# Designing a minibinder against a clostridial cytidyltransferase-like protein

A glutamate on an exposed strand, offering both its backbone and its charged side chain to a partner, marks this site on a cytidyltransferase-like domain-containing protein from Clostridia.

Target sequence: MSKPYKLGILVGRFQTLHKGHEDMINSAAELCERVAIFVGSSQESGTSTNPFSYETRKEMLYCVFGDKISVFPLPDIGVGNTPSWGEYVIQKVVDACGRKPDLFVSGKEERRATWLSGVSGENVAELYIPKKIDISASKLRGYMIDGERKKWESYSSERLFDMYDDLRKQLLASKDNNETKSI

Starting minibinder, 67 residues: MAYFIFKPSGLDAKFSNLTNEEAVELARVAGNLALQGKKVKPPDPEKESEEEQTEKLRQLIEDYKSQ

Folding the sequences together gives this model.
Amino acid sequence: MSKPYKLGILVGRFQTLHKGHEDMINSAAELCERVAIFVGSSQESGTSTNPFSYETRKEMLYCVFGDKISVFPLPDIGVGNTPSWGEYVIQKVVDACGRKPDLFVSGKEERRATWLSGVSGENVAELYIPKKIDISASKLRGYMIDGERKKWESYSSERLFDMYDDLRKQLLASKDNNETKSI
Amino acid sequence: MAYFIFKPSGLDAKFSNLTNEEAVELARVAGNLALQGKKVKPPDPEKESEEEQTEKLRQLIEDYKSQ
């Protein structure tokens, strides 16, 4: 069967990459000729909520998916989950990809209720694929900080395993900096 | 549960209570039908039971596969 959508997009922070993300992105790749990943809060790094830089998150995504995807930054603009955010996201997609998206794939129902439902283009299809595993990026970062490599591996692509030591080093450095600054 | 929304000309064709596999297959079928110039008519919960809605989905997939 042909791929009916020319451009599929996903939006997420990817403050690590787990098998739930992998399932969504693989589904998008089955349906779309092009898949573009927009990395949220791309301007922020070294904080407790956004420890990894955009460049590190892009590296993880390319490590797992290669040329199946394109990866672009999506900086915050201070408007929250509002229709203004939805308009901003669509414009960033046009700027980066040269066209409006045909399919939006997500695993977070709340975001569509707040920002996409009223401002998406008339031809943007929406596909909600909830993850089937009980994991979060925050929980996985906790495993890495605590040295629980086997637990992290059980929720992660094998293609990421060689990055573990570097990712853990970055998390520990980020944690130390934030503790120092809170003094 | 998964869902799929197809918005031709501002209309919301929402298909809910799907497994992930059903949602992906429906997205494939609906998209390919749209490329053929065919319309996807959403179920109407005010006029159709859950059983009728399920049969409409099955018929949509069968019609596409029989082409």

Every structure and every effect on binding described here is computed rather than measured.

In the starting design, the binder's first strand pairs with the target strand bearing that glutamate, E126, and Y128. The binder's first helix lies across target E30 and L31 and the target's N-terminal loop, M1 to Y5. Each mutant is made from and compared with the parent sequence, meaning the best design so far.

## I5→R and R28→Y

The mutant carrying I5→R and R28→Y is a better predicted binder. On the binder strand, R5 keeps the backbone hydrogen bond to target E126 and adds a salt bridge, despite the like charge of target R112 nearby. On the helix, Y28 gives up arginine's bonds to target E30, instead meeting target P4 and hydrogen bonding to the backbone of target S2. The new salt bridge may help, but the two effects cannot be separated. Both mutations are carried forward.

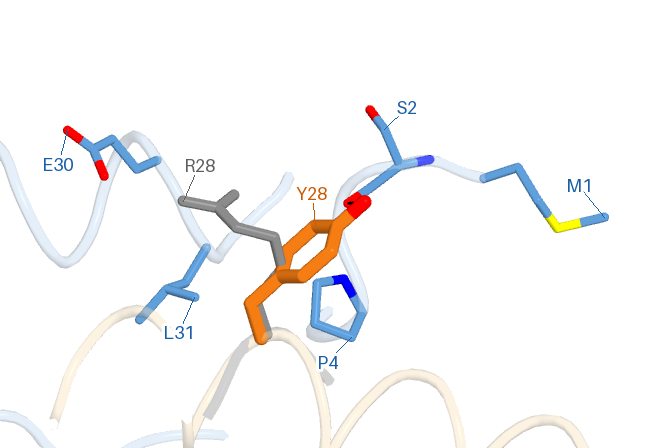
R28→Y, with the old side chain in gray, the new one in orange, and target M1, S2, P4, E30 and L31 in blue. The close-ups each come from a single predicted structure, whose polar contacts are dashed; a bond that most other predictions lack is treated as absent in the text.

## A23→Y and G31→M

Together, A23→Y and G31→M are predicted to be deleterious. Both enlarge small helix residues: Y23 reaches target L127, while M31 lies against target P4 and Y5 but loses glycine's backbone hydrogen bond to that tyrosine. The added bulk may keep the helix from seating closely. The parent sequence stands.

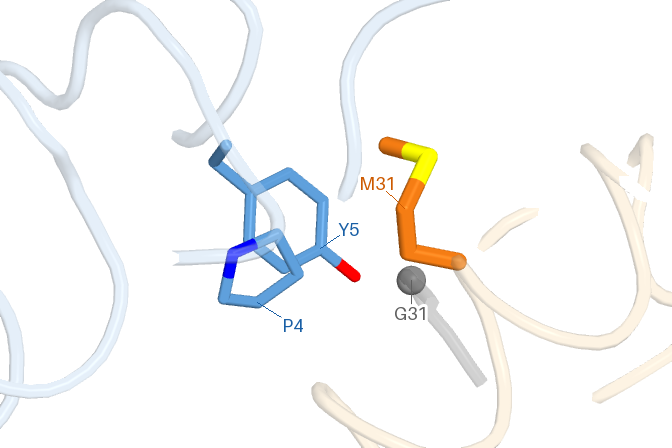
G31→M beside target P4 and Y5.

## A23→G and A27→F

Combining A23→G with A27→F gives a poorer predicted binder, and neither is kept. G23, like alanine, only grazes target L127. F27 extends from the helix to target L103 and A125 through L127, but binder F4 loses target A125 and binder G31 loses its bond to target Y5. The ring may crowd its neighbours, or glycine may destabilize the helix.

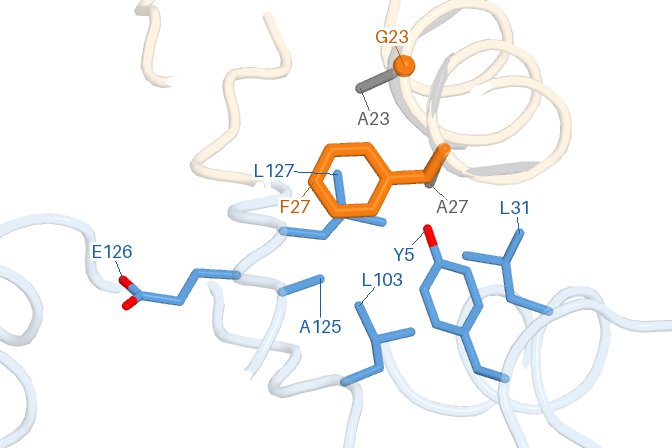
A27→F and A23→G with target Y5, L31, L103 and A125 through L127.

## F4→W and F6→R

The strand mutations F4→W and F6→R are predicted to be deleterious and are dropped. W4 stays against target A125 and L127 and adds a hydrogen bond to target Y5. R6, however, gives up phenylalanine's contacts with target Y5 and N123 through A125. Either a larger ring at position 4 or a long, charged side chain at position 6 could be a poor fit.

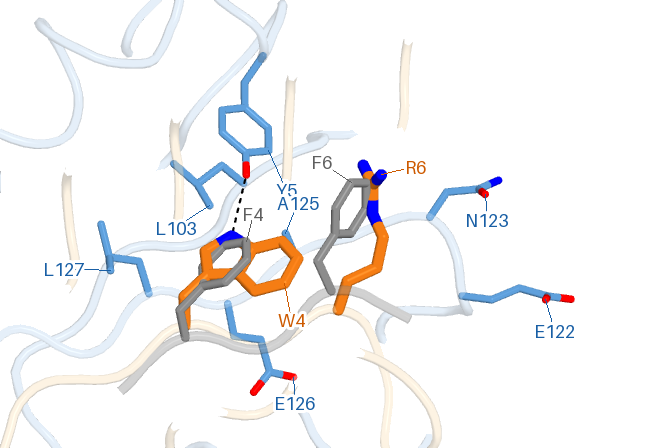
F4→W and F6→R near target Y5, N123, A125 and L127.

## F4→Y and A30→K

With F4→Y and A30→K, the mutant is a poorer predicted binder, so the parent sequence is retained. Y4 hydrogen bonds to target Y5, while K30 on the helix finds no lasting partner. Binder F6 and G31 both lose their interactions with target Y5, suggesting that the added hydroxyl may disturb the arrangement around it, although lysine could also contribute.

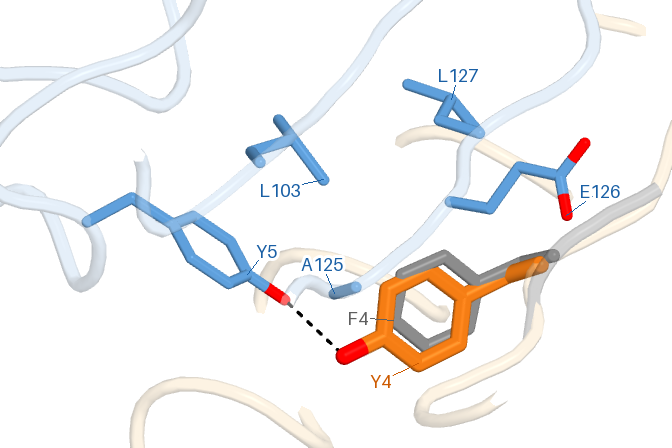
F4→Y among target Y5, L103, A125, E126 and L127.

## N32→D

N32→D is predicted to be neutral and is not adopted. Asparagine at this helix position rests against target P4, whereas the similarly sized, charged aspartate hardly reaches it. The asparagine contact therefore seems to contribute little.

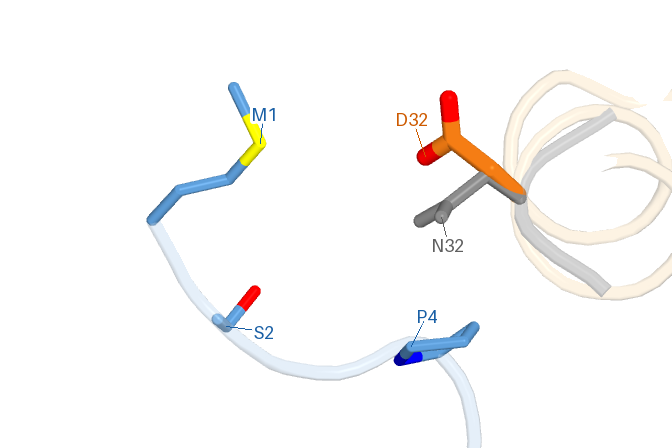
N32→D near target M1, S2 and P4.

## F6→Y and G31→K

F6→Y with G31→K leaves predicted binding about the same, and the parent sequence stays. On the strand, Y6 keeps target N123 and A125 but lets go of target Y5 and V124. On the helix, K31 trades glycine's backbone hydrogen bond for contact with target P4 and Y5, as binder N32 and L35 come away from that proline. These gains and losses may cancel.

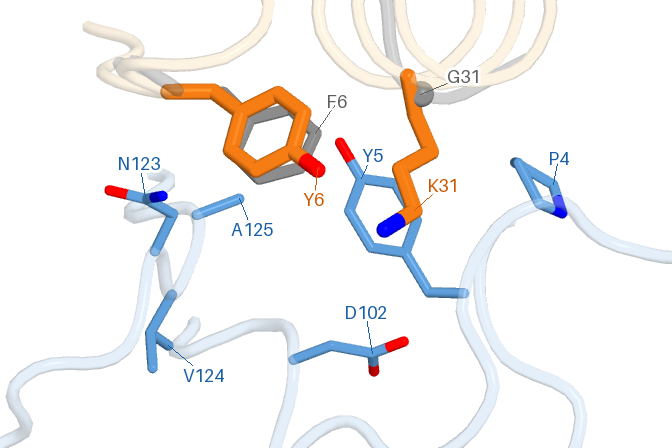
F6→Y and G31→K with target P4, Y5 and N123 through A125.

## Y3→F

The prediction for Y3→F is neutral, and tyrosine is retained. F3 preserves both the backbone pairing and the side-chain contact with target Y128, and also touches target R112. The hydroxyl appears dispensable at this strand position.

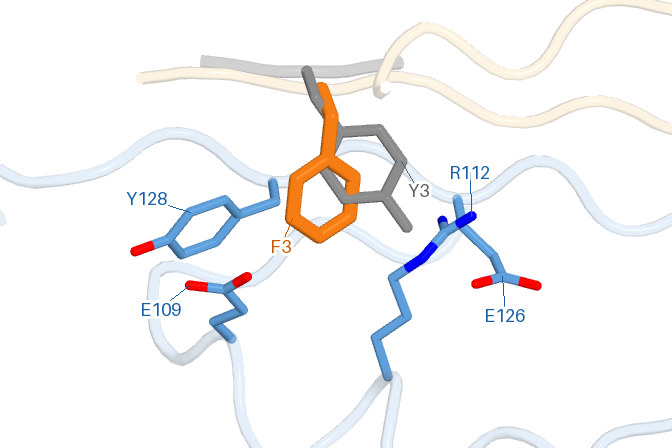
Y3→F alongside target E109, R112, E126 and Y128.

## Y28→R and N32→F

Y28→R and N32→F are jointly predicted to be beneficial. The restored arginine regains its salt bridge to target E30 and its hydrogen bond to that residue's backbone, while staying against target P4 and L31. F32 spreads over target S2, K3 and P4, where asparagine meets only the proline. A broad ring on the loop and a charge pair beside it plausibly outweigh the links that binder N20 and E21 lose around target P130 and K132. Both mutations enter the parent sequence.

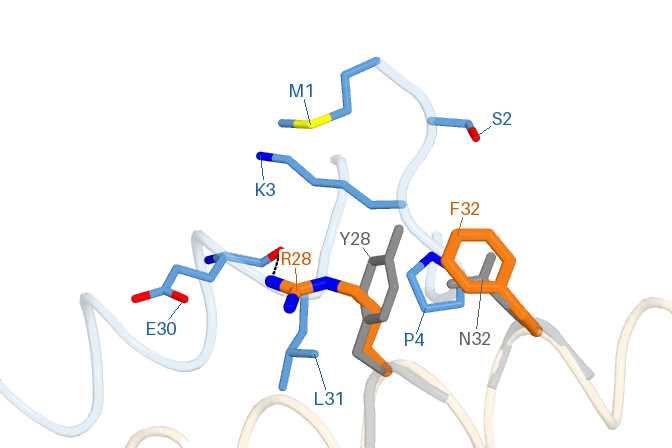
Y28→R and N32→F with target M1 through P4, E30 and L31.

## V24→I

V24→I yields a poorer predicted binder and is discarded. The larger helix residue keeps target S27 and L31 and reaches target I129, but loses target E30. Binder N20 and E21 recover their links around target K132, while binder F4 loses target E126. One extra carbon may be enough to shift a closely fitted helix.

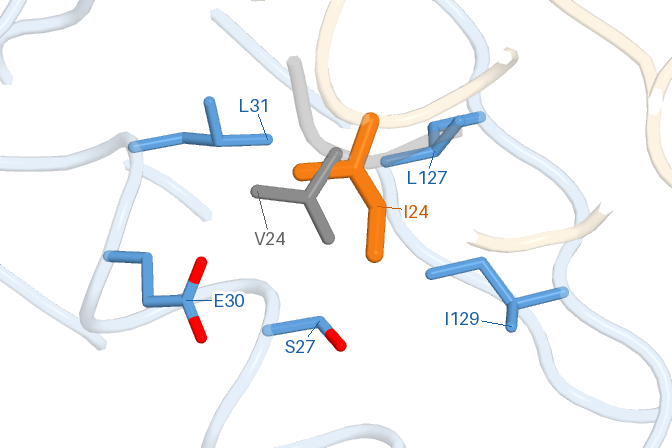
V24→I amid target S27, E30, L31, L127 and I129.

## F4→L and R28→K

Pairing F4→L with R28→K is predicted to be deleterious. L4 retains target L127 but no longer covers target A125 and E126. K28 keeps the salt bridge to target E30 without arginine's hydrogen bond to its backbone. Charge alone may be insufficient there, though the smaller strand residue could share the blame. Neither is kept.

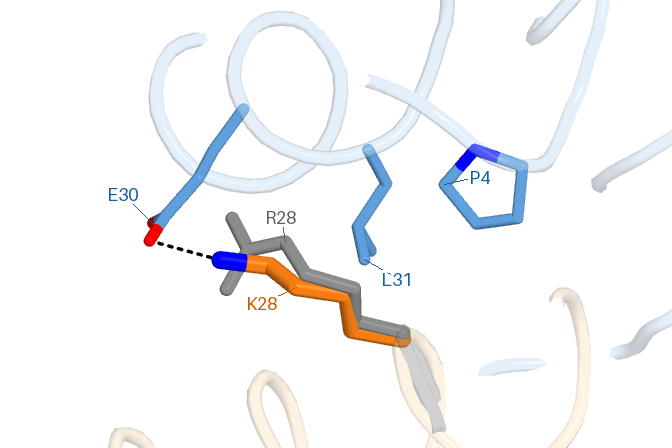
R28→K next to target P4, E30 and L31.

## R5→Q and F32→R

The mutant with R5→Q and F32→R is a much poorer predicted binder and is set aside. Q5 maintains strand pairing and hydrogen bonds to target R112, but cannot form the salt bridge to target E126. R32 only skims the target loop that phenylalanine covers. Weakening the strand and helix contacts at once probably accounts for the large drop.

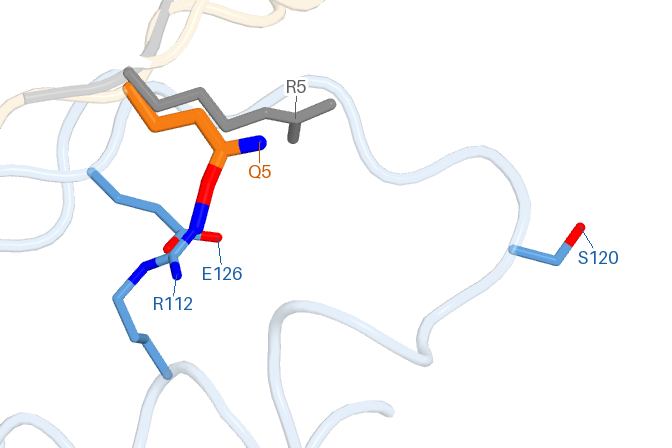
R5→Q with target R112, S120 and E126.

## A2→Y

A2→Y makes no appreciable difference to predicted binding. At the start of the strand, alanine scarcely meets the target, whereas tyrosine lies along target I129 and P130 and hydrogen bonds to target K132. Extra contact at this edge seems to count for little, and alanine remains.

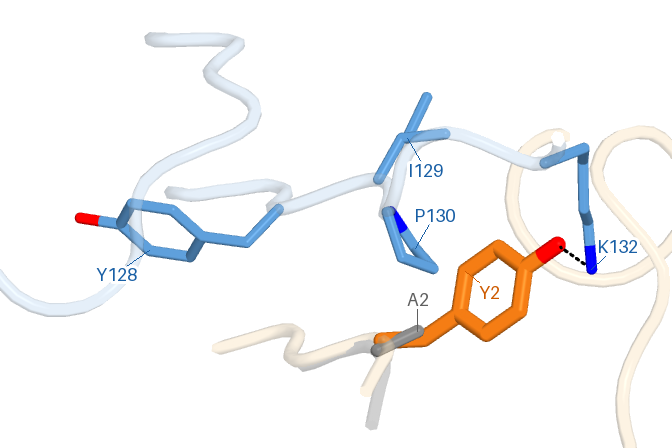
A2→Y beside target Y128, I129, P130 and K132.

## F6→N

F6→N produces a better predicted binder and becomes the parent sequence. Phenylalanine touches target Y5, N123, V124 and A125, of which asparagine keeps only A125, and binder R5 loses a hydrogen bond to target S120. The contacts do not explain the gain, but this single mutation shows that the predicted interface needs no ring here.

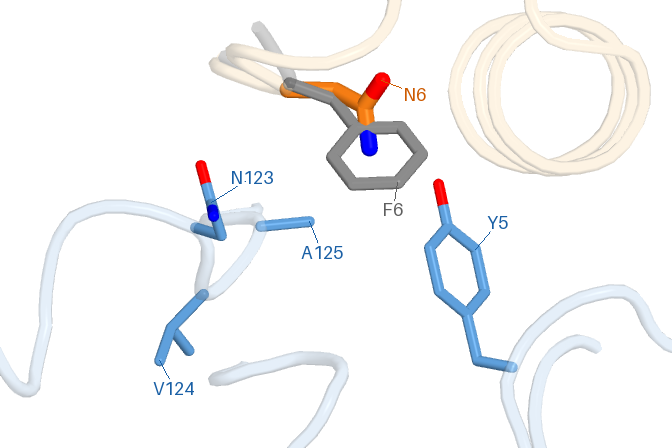
F6→N near target Y5, N123, V124 and A125.

## M1→I and L35→F

M1→I plus L35→F is predicted to be strongly deleterious, and both are dropped. The binder's first residue makes only glancing contact in either form. On the helix, leucine sits against target P4, while F35 has no stable contact with the target. That loss is the more visible suspect, although it is not tested alone.

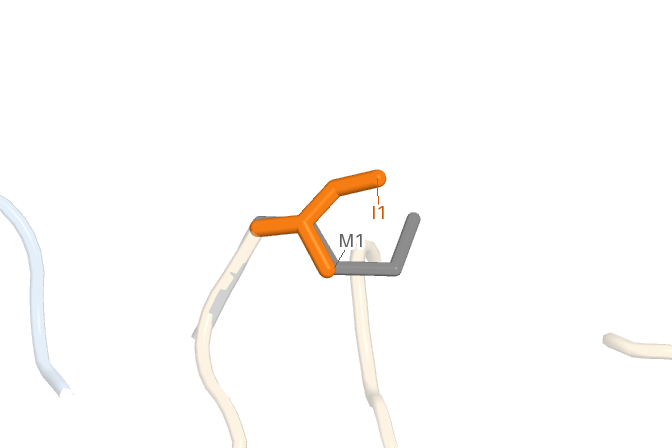
M1→I, with no target residue close enough to be drawn.

## R5→Y and A27→F

Introducing R5→Y and A27→F makes a far poorer predicted binder, leaving the parent sequence unchanged. The new tyrosine keeps the backbone pairing but turns toward target E109, R112 and Y128, forfeiting the salt bridge to target E126. F27 again reaches across to the target strand, and binder R28 loses target P4 and L31. Lost charge pairing and crowding beneath the helix may both contribute.

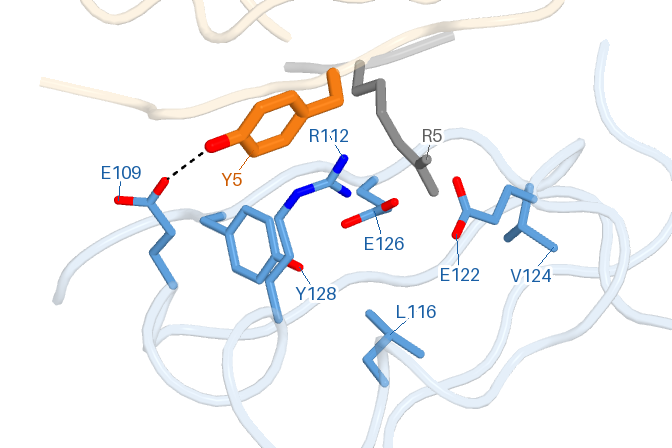
R5→Y among target E109, R112, V124, E126 and Y128.

## F4→L and R28→H

The combination of F4→L and R28→H is predicted to be neutral and is not carried forward. L4 loses target E126 but holds target L127. H28 lacks the salt bridge, yet still lies against target P4 and L31 and hydrogen bonds to the backbone of target E30. The contrast with the earlier leucine and lysine pair suggests that this hydrogen bond matters more than charge, although the parent sequences differ.

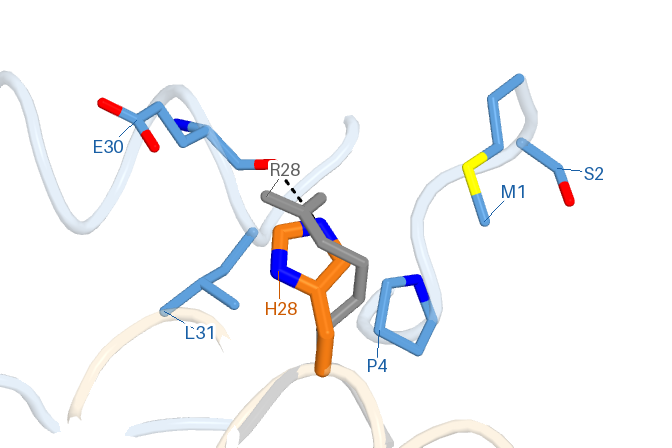
R28→H with target M1, S2, P4, E30 and L31.

## F4→N and R28→I

F4→N together with R28→I is predicted to be highly deleterious, and neither is kept. The polar N4 only brushes target E126 and L127. I28 touches just target L31, and its side chain cannot hydrogen bond, while binder F32 loses target S2. The likely cost is the combined loss of hydrophobic contact on the strand and polar anchoring on the helix.

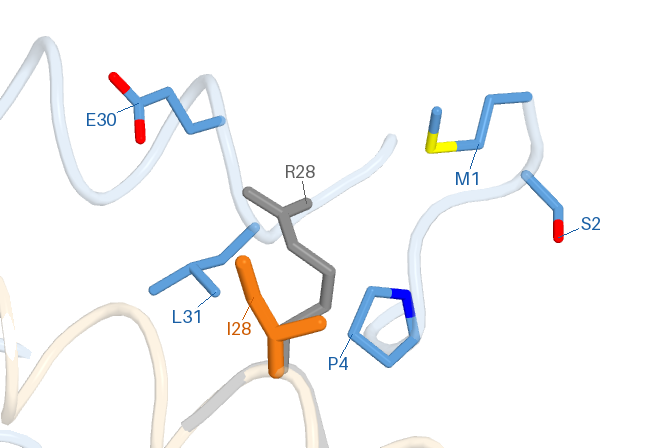
R28→I near target M1, S2, P4, E30 and L31.

## The final design: I5→R, F6→N and N32→F

The best design overall carries I5→R, F6→N and N32→F, with position 28 back at its original arginine. It is a far better predicted binder than the start, and its interface is modelled with confidence.

Final sequence: MAYFRNKPSGLDAKFSNLTNEEAVELARVAGFLALQGKKVKPPDPEKESEEEQTEKLRQLIEDYKSQ

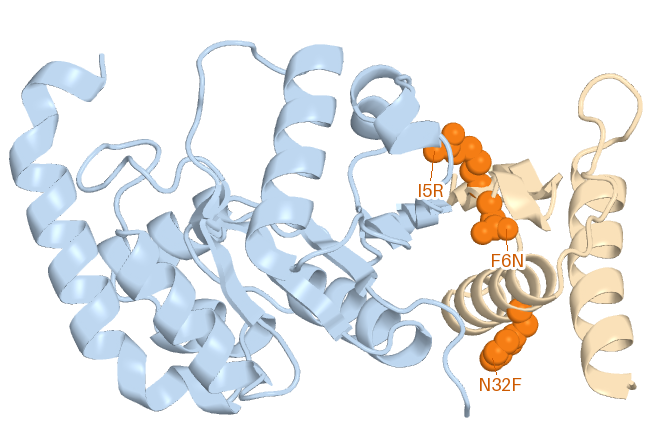
The final complex, with the target in pale blue, the binder in pale orange, and side chains that differ from the start as orange spheres.

## What this target wants from a binder

The predictions favor a binder strand whose positions 3 and 5 pair with the backbone of target Y128 and E126. Position 3 accepts tyrosine or phenylalanine. Position 4 suits a hydrophobic side chain against target L127, preferably phenylalanine, and position 5 suits arginine, which bridges to target E126. At position 6, asparagine does better than phenylalanine.

On the binder helix, they favor valine at 24 and alanine at 27 against target L31, with phenylalanine at 32 and leucine at 35 over target P4. Position 28 appears to need a side chain that both covers target P4 and L31 and hydrogen bonds to the target backbone, as arginine does.

The predictions argue against isoleucine at 24. Less certainly, because the evidence comes from paired mutations, they disfavor a larger or polar residue at 4, loss of the charge at 5, phenylalanine at 27 or 35, lysine or isoleucine at 28, and arginine at 32. Added contact alone is a poor guide, since several bulkier side chains touch more of this target without improving predicted binding.